Side-chain requirements for an antibody Fv directed at BolA

The surface covered by the binder ran along an acidic helix near the N terminus of the cell division protein BolA, from a Gammaproteobacteria bacterium, through the following loop and onto a strand, with a second helix at its edge. All structures and binding effects described here were inferred by computation, and none was observed experimentally.

Target sequence: MSPSDIEDLLTSELTGCKIKIEGGDGKFNLSIIGDVFEGLNAVKRQKMIYKILNAQIQSGAIHAVTMQLQTVAESGA

Starting Fv: VH: EVQLVESGGGLVQPGGSLRLSCAASGFTLSSYHMHWVRQAPGKGLEWVARIIPLNGSTRYADSVKGRFTISADTSKNTAYLQMNSLRAEDTAVYYCARGDNRGIGSARILAYWGQGTLVTVSS VL: DIQMTQSPSSLSASVGDRVTITCRASQDITRLGRNRLAWYQQKPGKAPKLLIYWASTLQSGVPSRFSGSGSGTDFTLTISSLQPEDFATYYCQQTYSLPLTFGQGTKVEIK

Modelled complex:
């Protein structure tokens, strides 16, 4: 599963987010900046992303994911 | 309020090039996904390309990959479709369409369309 | 690629009729409890107009005689009482994956 495959999955669900994905071989680093995260604590933000990736995690196509999940304001952008 | 206006269509010989523009108003281009969808005369709808202007990410239908390039100029609030190596089967009305931003899973719902611009590829 | 198959390709109906159009996806198009299906109306010389998204949610400004149902792979657009302005071609579209794909269209004509 490639970074491009993960981007397509995330962008199928998220609009207005700046997304950067690195990694491969089932291990990925995600940086997502978007106001979809406004009002959500870190645990709720992670749960949102895990729900989107759930099938790939369950199948083993994703073994490990690290995440940086920020609002636009939090990113300084 | 929300408007999309395509331009740049016309008659071109096979192997030629055209550049289509999609001028957007009533919204900020970088907040949405932008799509091109075409319709050959008397035929159905065919998705062509998508850009996420915020990320610069592009995707293409196999039928146009390598020949067409989608782009966006956020300072002009305009998306473009550069069409090279045109073929007779590319003859169609080309629509630009905006993806939605009304919650999770809405990005590929095409709520707003332009009026279309006709591209005719004929020898 | 997800193939979308509409039935029928065309139909003739009278004002006041109940009209049903079906759409089948070549795979399940559900994600996060939402059916990733939209319906569009297109009149000659005009761009498509969104009617329904997420299979059953009515777009703002669309008359309530339009409804959508179904799940997984099988979906239905229903017009409960056909009006003169409803004679058009209708398309389903999956919003699940790229490439976005449309059904071949169903032309609704006056009998």
């Amino acid at each position: 599963m490639s970074p491009s495959d993960i981007e397509d999955l995330l962008t199928s669900e998220l609009t207005g987010c700046k997304i950067k994905i690195e990694g491969g071989d089932g291990k990925f680093n995600l940086s997502i900046i978007g106001d979809v995260f406004e009002g959500l604590n870190a645990v709720k933000r992670q749960k949102m992303i895990y729900k989107i990736l759930n099938a790939q995690i369950q199948s083993g196509a994703i073994h490990a994911v690290t995440m940086q999940l920020q609002t636009v304001a939090e990113s300084g952008a | 309020e929300v408007q999309l206006v395509e331009s740049g269509g016309g008659l071109v010989q096979p192997g030629g090039s055209l550049r289509l523009s999609c001028a957007a108003s009533g919204f900020t281009l970088s907040s949405y996904h932008m799509h091109w969808v075409r319709q050959a005369p008397g035929k159905g709808l065919e998705w062509v390309a998508r850009i996420i202007p915020l990320n610069g990410s592009t995707r293409y239908a196999d039928s146009v990959k390598g020949r067409f390039t989608i782009s966006a100029d956020t300072s002009k609030n305009t998306a473009y479709l550069q069409m090279n190596s045109l073929r007779a089967e590319d003859t169609a009305v080309y629509y630009c369409a905006r993806g939605d931003n009304r919650g999770i899973g809405s990005a590929r719902i095409l709520a707003y369309w332009g009026q279309g611009t006709l591209v005719t590829v004929s020898s | 690629d997800i193939q979308m198959t509409q039935s029928p390709s065309s139909l003739s109906a009278s004002v006041g009729d109940r009209v049903t159009i079906t759409c089948r996806a070549s795979q399940d198009i559900t994600r996060l409890g939402r059916n990733r299906l939209a319906w569009y109306q297109q009149k000659p010389g005009k761009a498509p107009k969104l009617l329904i998204y997420w299979a059953s949610t009515l777009q703002s400004g669309v008359p309530s005689r339009f409804s959508g149902s179904g799940s997984g792979t099988d979906f239905t657009l229903t017009i409960s009482s056909l009006q003169p302005e409803d004679f058009a071609t209708y398309y389903c579209q999956q919003t699940y994956s790229l490439p976005l794909t449309f059904g071949q269209g169903t032309k609704v004509e006056i009998k």

Numbering is sequential along each chain; binder residues are marked VH or VL, and unmarked residues belong to BolA. Initially, CDR-H2 spanned E7 and D8 on the helix and K18 and I19 on the strand, while CDR-H3 and CDR-L1 converged on E13. Each candidate was made from, and compared with, the best design so far, termed the template.

(1) The first candidate carried VH R59E+A107F. VH R59 had formed salt bridges with E7 and D8 and a hydrogen bond with S4, while VH A107 had grazed T11, S12, L14 and T15. The candidate ranked far worse, and no reliable complex was predicted. Charge repulsion from the acidic helix or crowding by the phenyl ring could have been responsible.

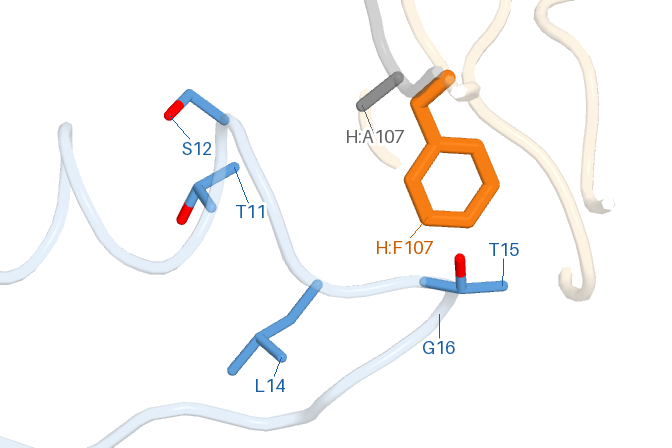
VH A107F beside T11, S12, L14 and T15, with the old side chain in gray, the new one in orange and target residues in blue. Dashes in these pictures mark polar contacts in a single prediction; the text counts only contacts that most of the models share.

(2) In VH I52R+N101H, the residues replaced had rested against T11 and T15, respectively. Predicted affinity decreased sharply, and the Fv could not be placed with confidence. A long, charged arginine may have fitted poorly where a compact isoleucine had packed, although the histidine's effect could not be separated.

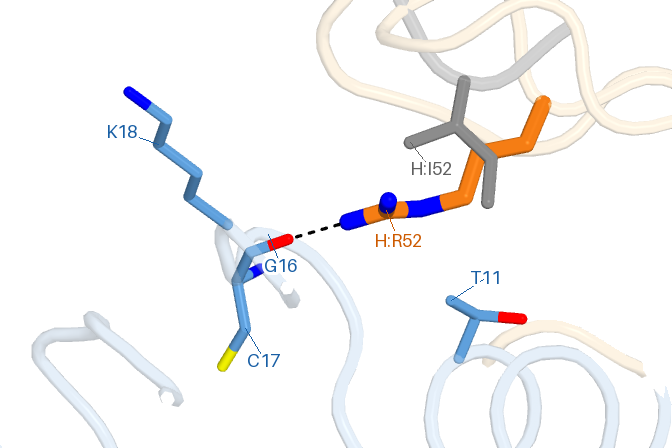
VH I52R with T11, G16, C17 and K18.

(3) VH S31G+Y32S was not the only pairing to involve CDR-H1: this candidate combined VH S31N+G105F. VH S31 had lain lightly against T15 and G16, and the VH G105 backbone had hydrogen-bonded to E13, including its main chain. The candidate ranked far worse, without a dependable binding mode. Glycine lets backbones approach closely, which a phenylalanine plausibly prevented.

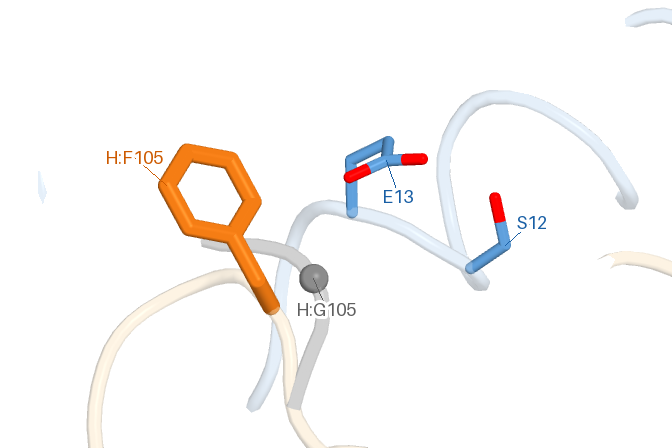
VH G105F with S12 and E13.

(4) VH G103S+VL R31W altered both chains. VH G103 had only brushed E13, whereas VL R31 had formed a salt bridge with it, hydrogen-bonded to S12 and packed against L9. Predicted affinity fell steeply, and the pose became uncertain. Tryptophan could not supply the lost charge, though the serine may also have disturbed CDR-H3.

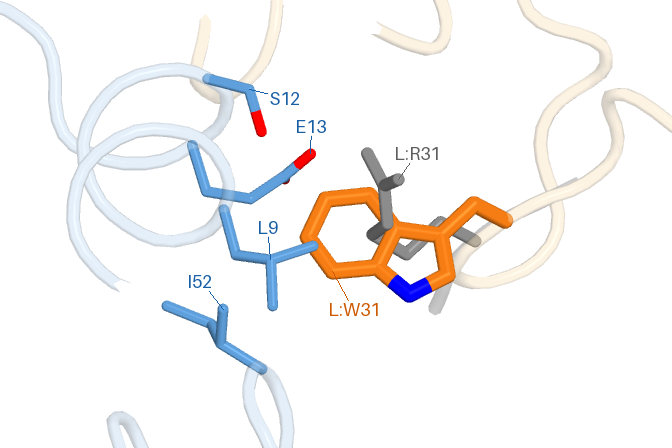
VL R31W with L9, S12, E13 and I52.

(5) VH S31G+Y32S shortened two CDR-H1 residues at the margin of the site, both near T15 and the first also near G16. The modelled interface improved, and this candidate became the template. VH G31 made a main-chain hydrogen bond with G16, while VH S32 had no persistent contact. VH H33 gained a bond to the L14 backbone, and VH D100 lost one to T15. Smaller residues may have let the loops settle closer together.

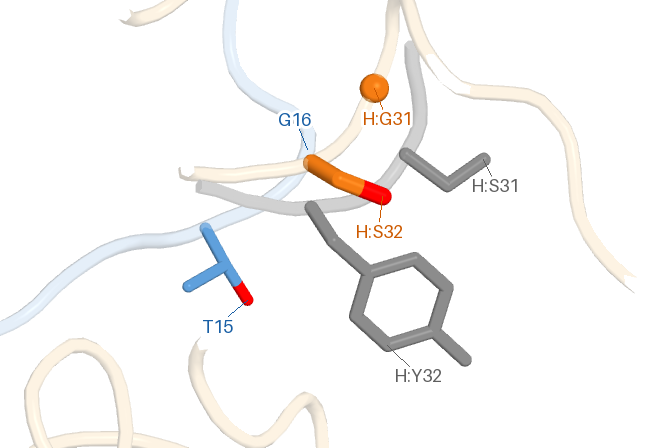
VH S31G+Y32S with T15 and G16.

(6) VH L54M+S57T made conservative substitutions in CDR-H2, where leucine had packed against G16, C17 and K18 and serine had hydrogen-bonded to E7. This candidate ranked worse. Both new residues kept those contacts, and threonine added packing against E7, but the VH R59 salt bridge to E7 disappeared, as did the recently gained VH G31 and VH H33 bonds. A small shift of the binder may have outweighed the local fit.

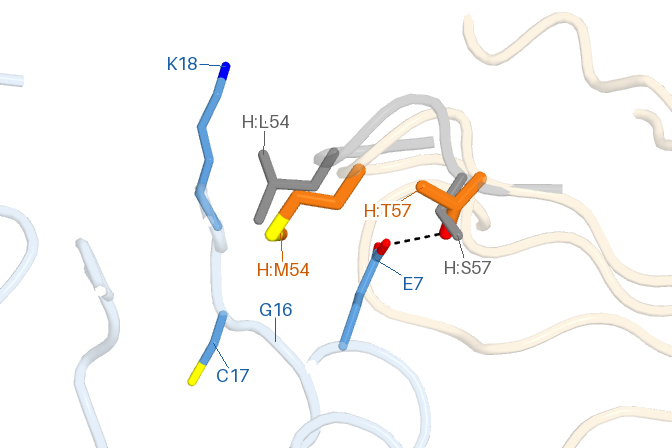
VH L54M+S57T with E7, G16, C17 and K18.

(7) VH L54D+R108T replaced the same leucine and an arginine that had bonded to the D8 backbone and lain against S12. A large decrease in predicted affinity followed, with no credible pose. Aspartate would be costly to shield from water at a packing position, but either substitution could have contributed.

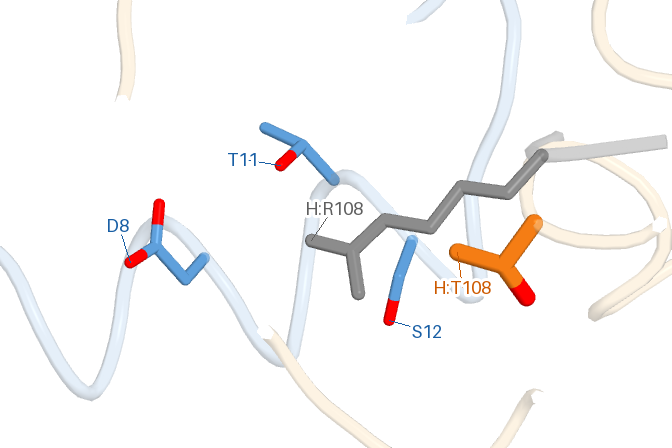
VH R108T with D8, T11 and S12.

(8) VH A107D alone introduced a charge where alanine had skimmed the helix end and adjoining loop. The modelled interface deteriorated. Aspartate retained only a glancing contact with T15, and bonds from VH G31, VH H33 and VH N55 to the target backbone were lost. A carboxylate probably sat poorly near the carbonyl oxygens at the helix end.

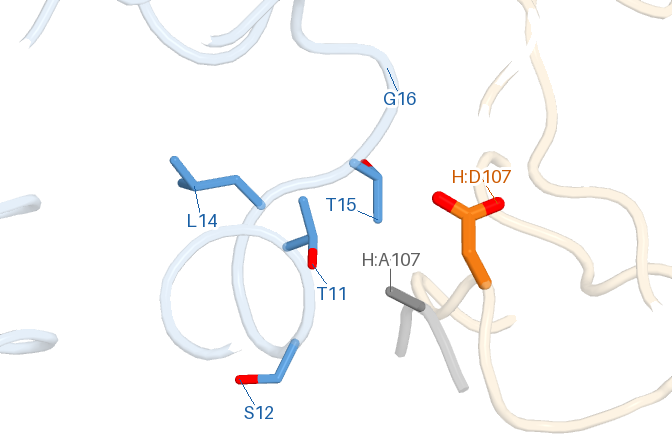
VH A107D with T11, S12, L14, T15 and G16.

(9) VH N55Y exchanged an asparagine that had hydrogen-bonded to the C17 and I19 backbone and packed against K18. Predicted affinity increased greatly, and the substitution was carried forward. Tyrosine packed against E7, K18 and I19 and hydrogen-bonded to E7. Its broad ring, spanning helix and strand, apparently more than repaid the lost backbone bonds, including those of VH G31 and VH H33.

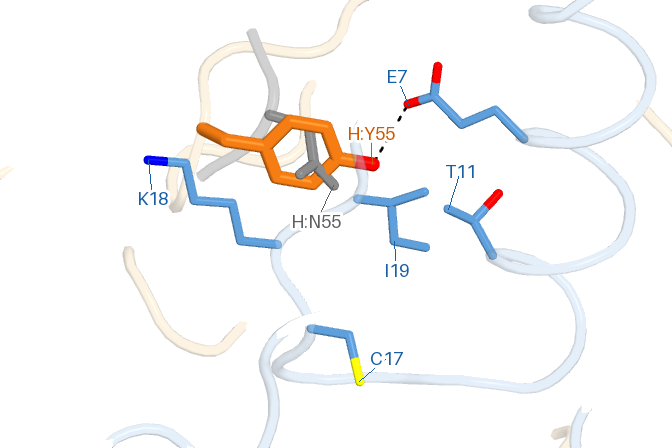
VH N55Y with E7, T11, C17, K18 and I19.

(10) VH G31S+Y55N restored two original residues, replacing a glycine now only loosely touching T15 and G16 and the tyrosine lying between E7 and I19. The candidate ranked far worse. Serine grazed T15, and asparagine recovered its bonds to C17 and I19, consistent with those bonds being worth less than aromatic packing.

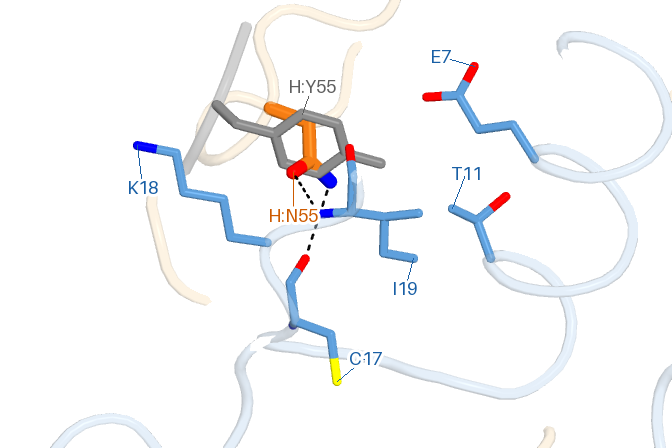
VH Y55N with E7, T11, C17, K18 and I19.

(11) VH L54K+S57Y substituted the leucine over G16, C17 and K18 and the serine bonded to E7. The modelled interface deteriorated markedly. Lysine scarcely reached G16. The new tyrosine packed against E7 and T11 and bonded to the I19 backbone, while VH Y55 exchanged its E7 and I19 contacts for C17 packing and a K18 backbone bond. Although VH R50 gained a salt bridge with D8, lost leucine packing and competition between the tyrosines probably dominated.

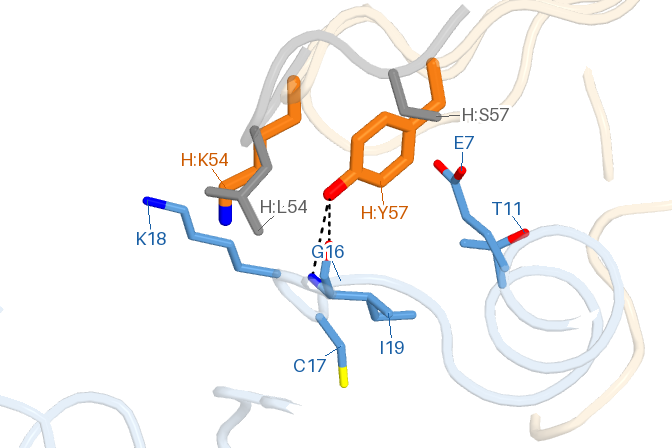
VH L54K+S57Y with E7, T11, G16, C17, K18 and I19.

(12) VH Y55K alone put a flexible cation in place of the ring contacting E7, K18 and I19. Predicted affinity decreased greatly, and no trustworthy complex emerged. Lysine might have paired with E7, but it offered no flat packing surface and may have been repelled by K18.

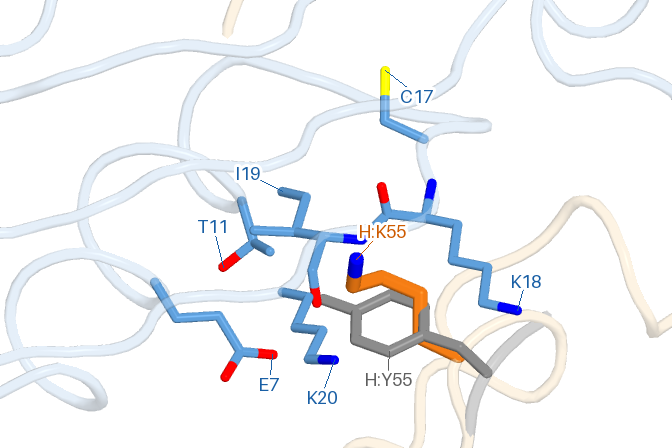
VH Y55K, laid onto the template's pose, with E7, T11, C17, K18, I19 and K20.

(13) VH Y55F+I104Y removed the hydroxyl bonded to E7 and enlarged a CDR-H3 residue resting on E13. The ranking was essentially unchanged, and the template was kept. Phenylalanine packed against E7, C17, K18 and I19; VH Y104 contacted E13 and L14, while VL R31 lost its packing against E13. Unless the substitutions offset each other, the ring at VH 55 mattered more than its hydroxyl.

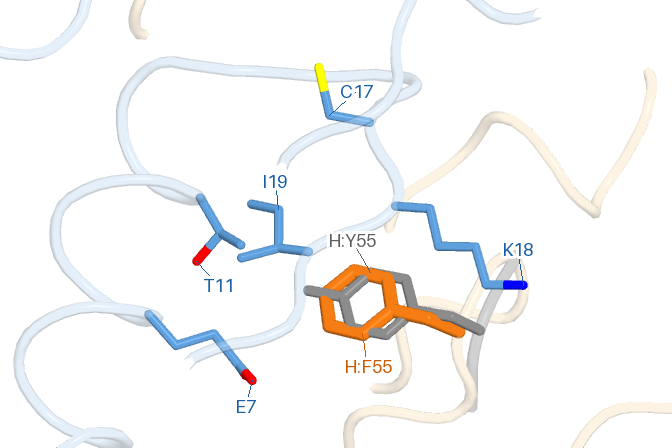
VH Y55F with E7, T11, C17, K18 and I19.

(14) VH G99A+A107P changed a glycine without lasting target contact and an alanine just touching T11 and T15. The candidate ranked better and became the template. VH A99 remained off the interface, but proline packed against S12, E13, L14 and T15. Its compact, uncharged ring seemed to suit the helix end, and either substitution may have stiffened CDR-H3.

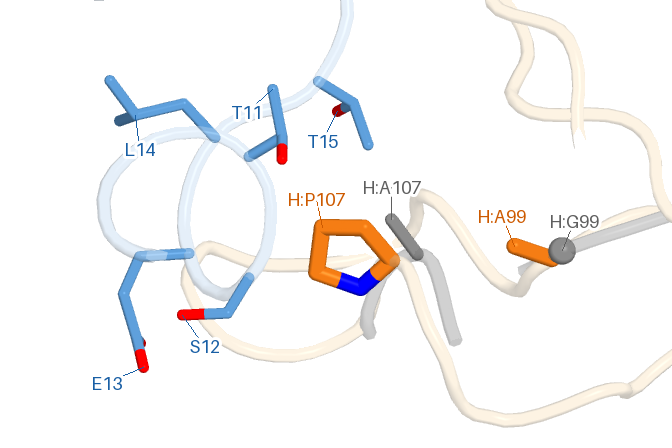
VH G99A+A107P with T11, S12, E13, L14 and T15.

(15) VH R59T+D100W replaced the arginine engaging S4, E7 and D8 and an aspartate at the edge of T15. The modelled interface deteriorated severely. Threonine made no stable contact, and tryptophan merely brushed T15. New bonds to T11 from VH R50 and VH R108, and a salt bridge from the latter to D8, apparently did not compensate. As in candidate 1, removing VH R59 accompanied a large decline, though neither candidate isolated it.

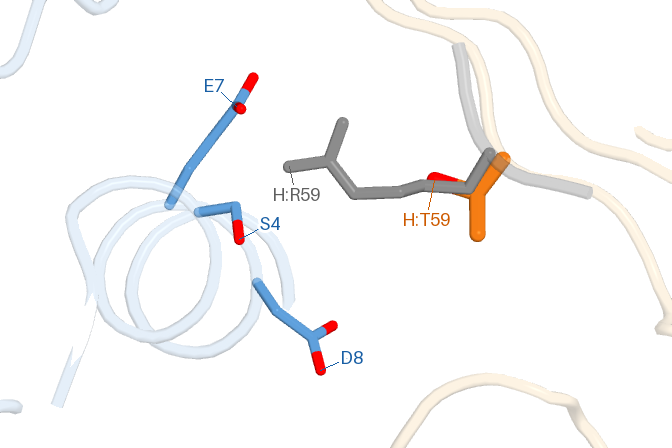
VH R59T with S4, E7 and D8.

(16) VH S57K+R108G substituted the serine bonded to E7 and the arginine contacting S12 and the D8 backbone. Predicted affinity increased, and both substitutions were retained. Lysine packed against E7 and formed a salt bridge with it, whereas glycine made no steady contact. VH H33 exchanged T11 packing for a G16 backbone bond, VH I52 reached G16 and VH L54 reached I33; VH Y55 lost its E7 packing and VH R59 its S4 bond. The new charge pair, a repositioning permitted by glycine, or both could explain the gain. That VH R108 could be spared also cast suspicion on VH L54D in candidate 7.

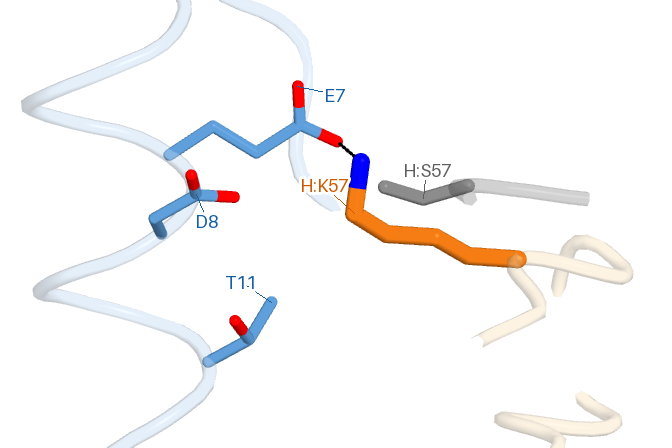
VH S57K with E7, D8 and T11.

Candidate 16 was the best design overall, carrying VH S31G+Y32S+N55Y+S57K+G99A+A107P+R108G. It ranked far better than the starting Fv, and its interface was predicted with confidence.

Final Fv: VH: EVQLVESGGGLVQPGGSLRLSCAASGFTLSGSHMHWVRQAPGKGLEWVARIIPLYGKTRYADSVKGRFTISADTSKNTAYLQMNSLRAEDTAVYYCARADNRGIGSPGILAYWGQGTLVTVSS VL: DIQMTQSPSSLSASVGDRVTITCRASQDITRLGRNRLAWYQQKPGKAPKLLIYWASTLQSGVPSRFSGSGSGTDFTLTISSLQPEDFATYYCQQTYSLPLTFGQGTKVEIK

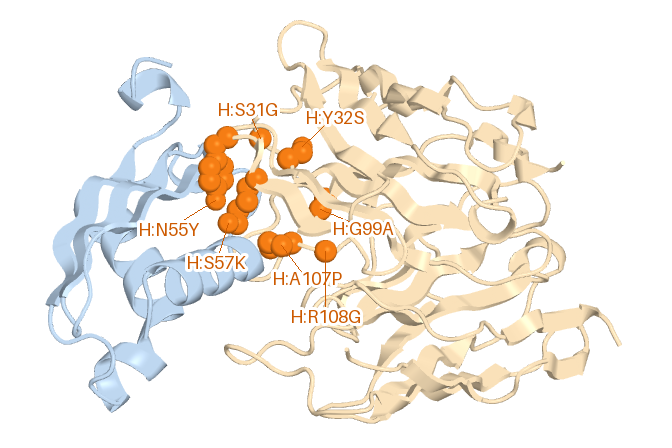
The final complex, with BolA in pale blue, the Fv in pale orange and side chains differing from the start as orange spheres.

The predictions favored a binder that met the acidic helix with positive charge: VH K57 at E7, VH R59 at D8, and VL R31 and VL R36 at E13. Between helix and strand they favored an aromatic ring at VH 55, the clearest single gain, flanked by the aliphatic VH I52 and VH L54, the latter reaching I33 and V72. Around the helix end they favored compact residues, with VH G105 bonding to E13 through its backbone and VH P107 packing against S12, E13 and L14. VH I104 extended the interface to M48, K51 and I52 of the second helix.

Lysine at VH 55 and aspartate at VH 107 were each disfavored in isolation. On the weaker evidence of paired substitutions, the predictions also argued against removing the arginines at VH 59 or VL 31, placing charge at VH 52 or VH 54, and adding aromatic bulk at VH 57, VH 105 or VH 107.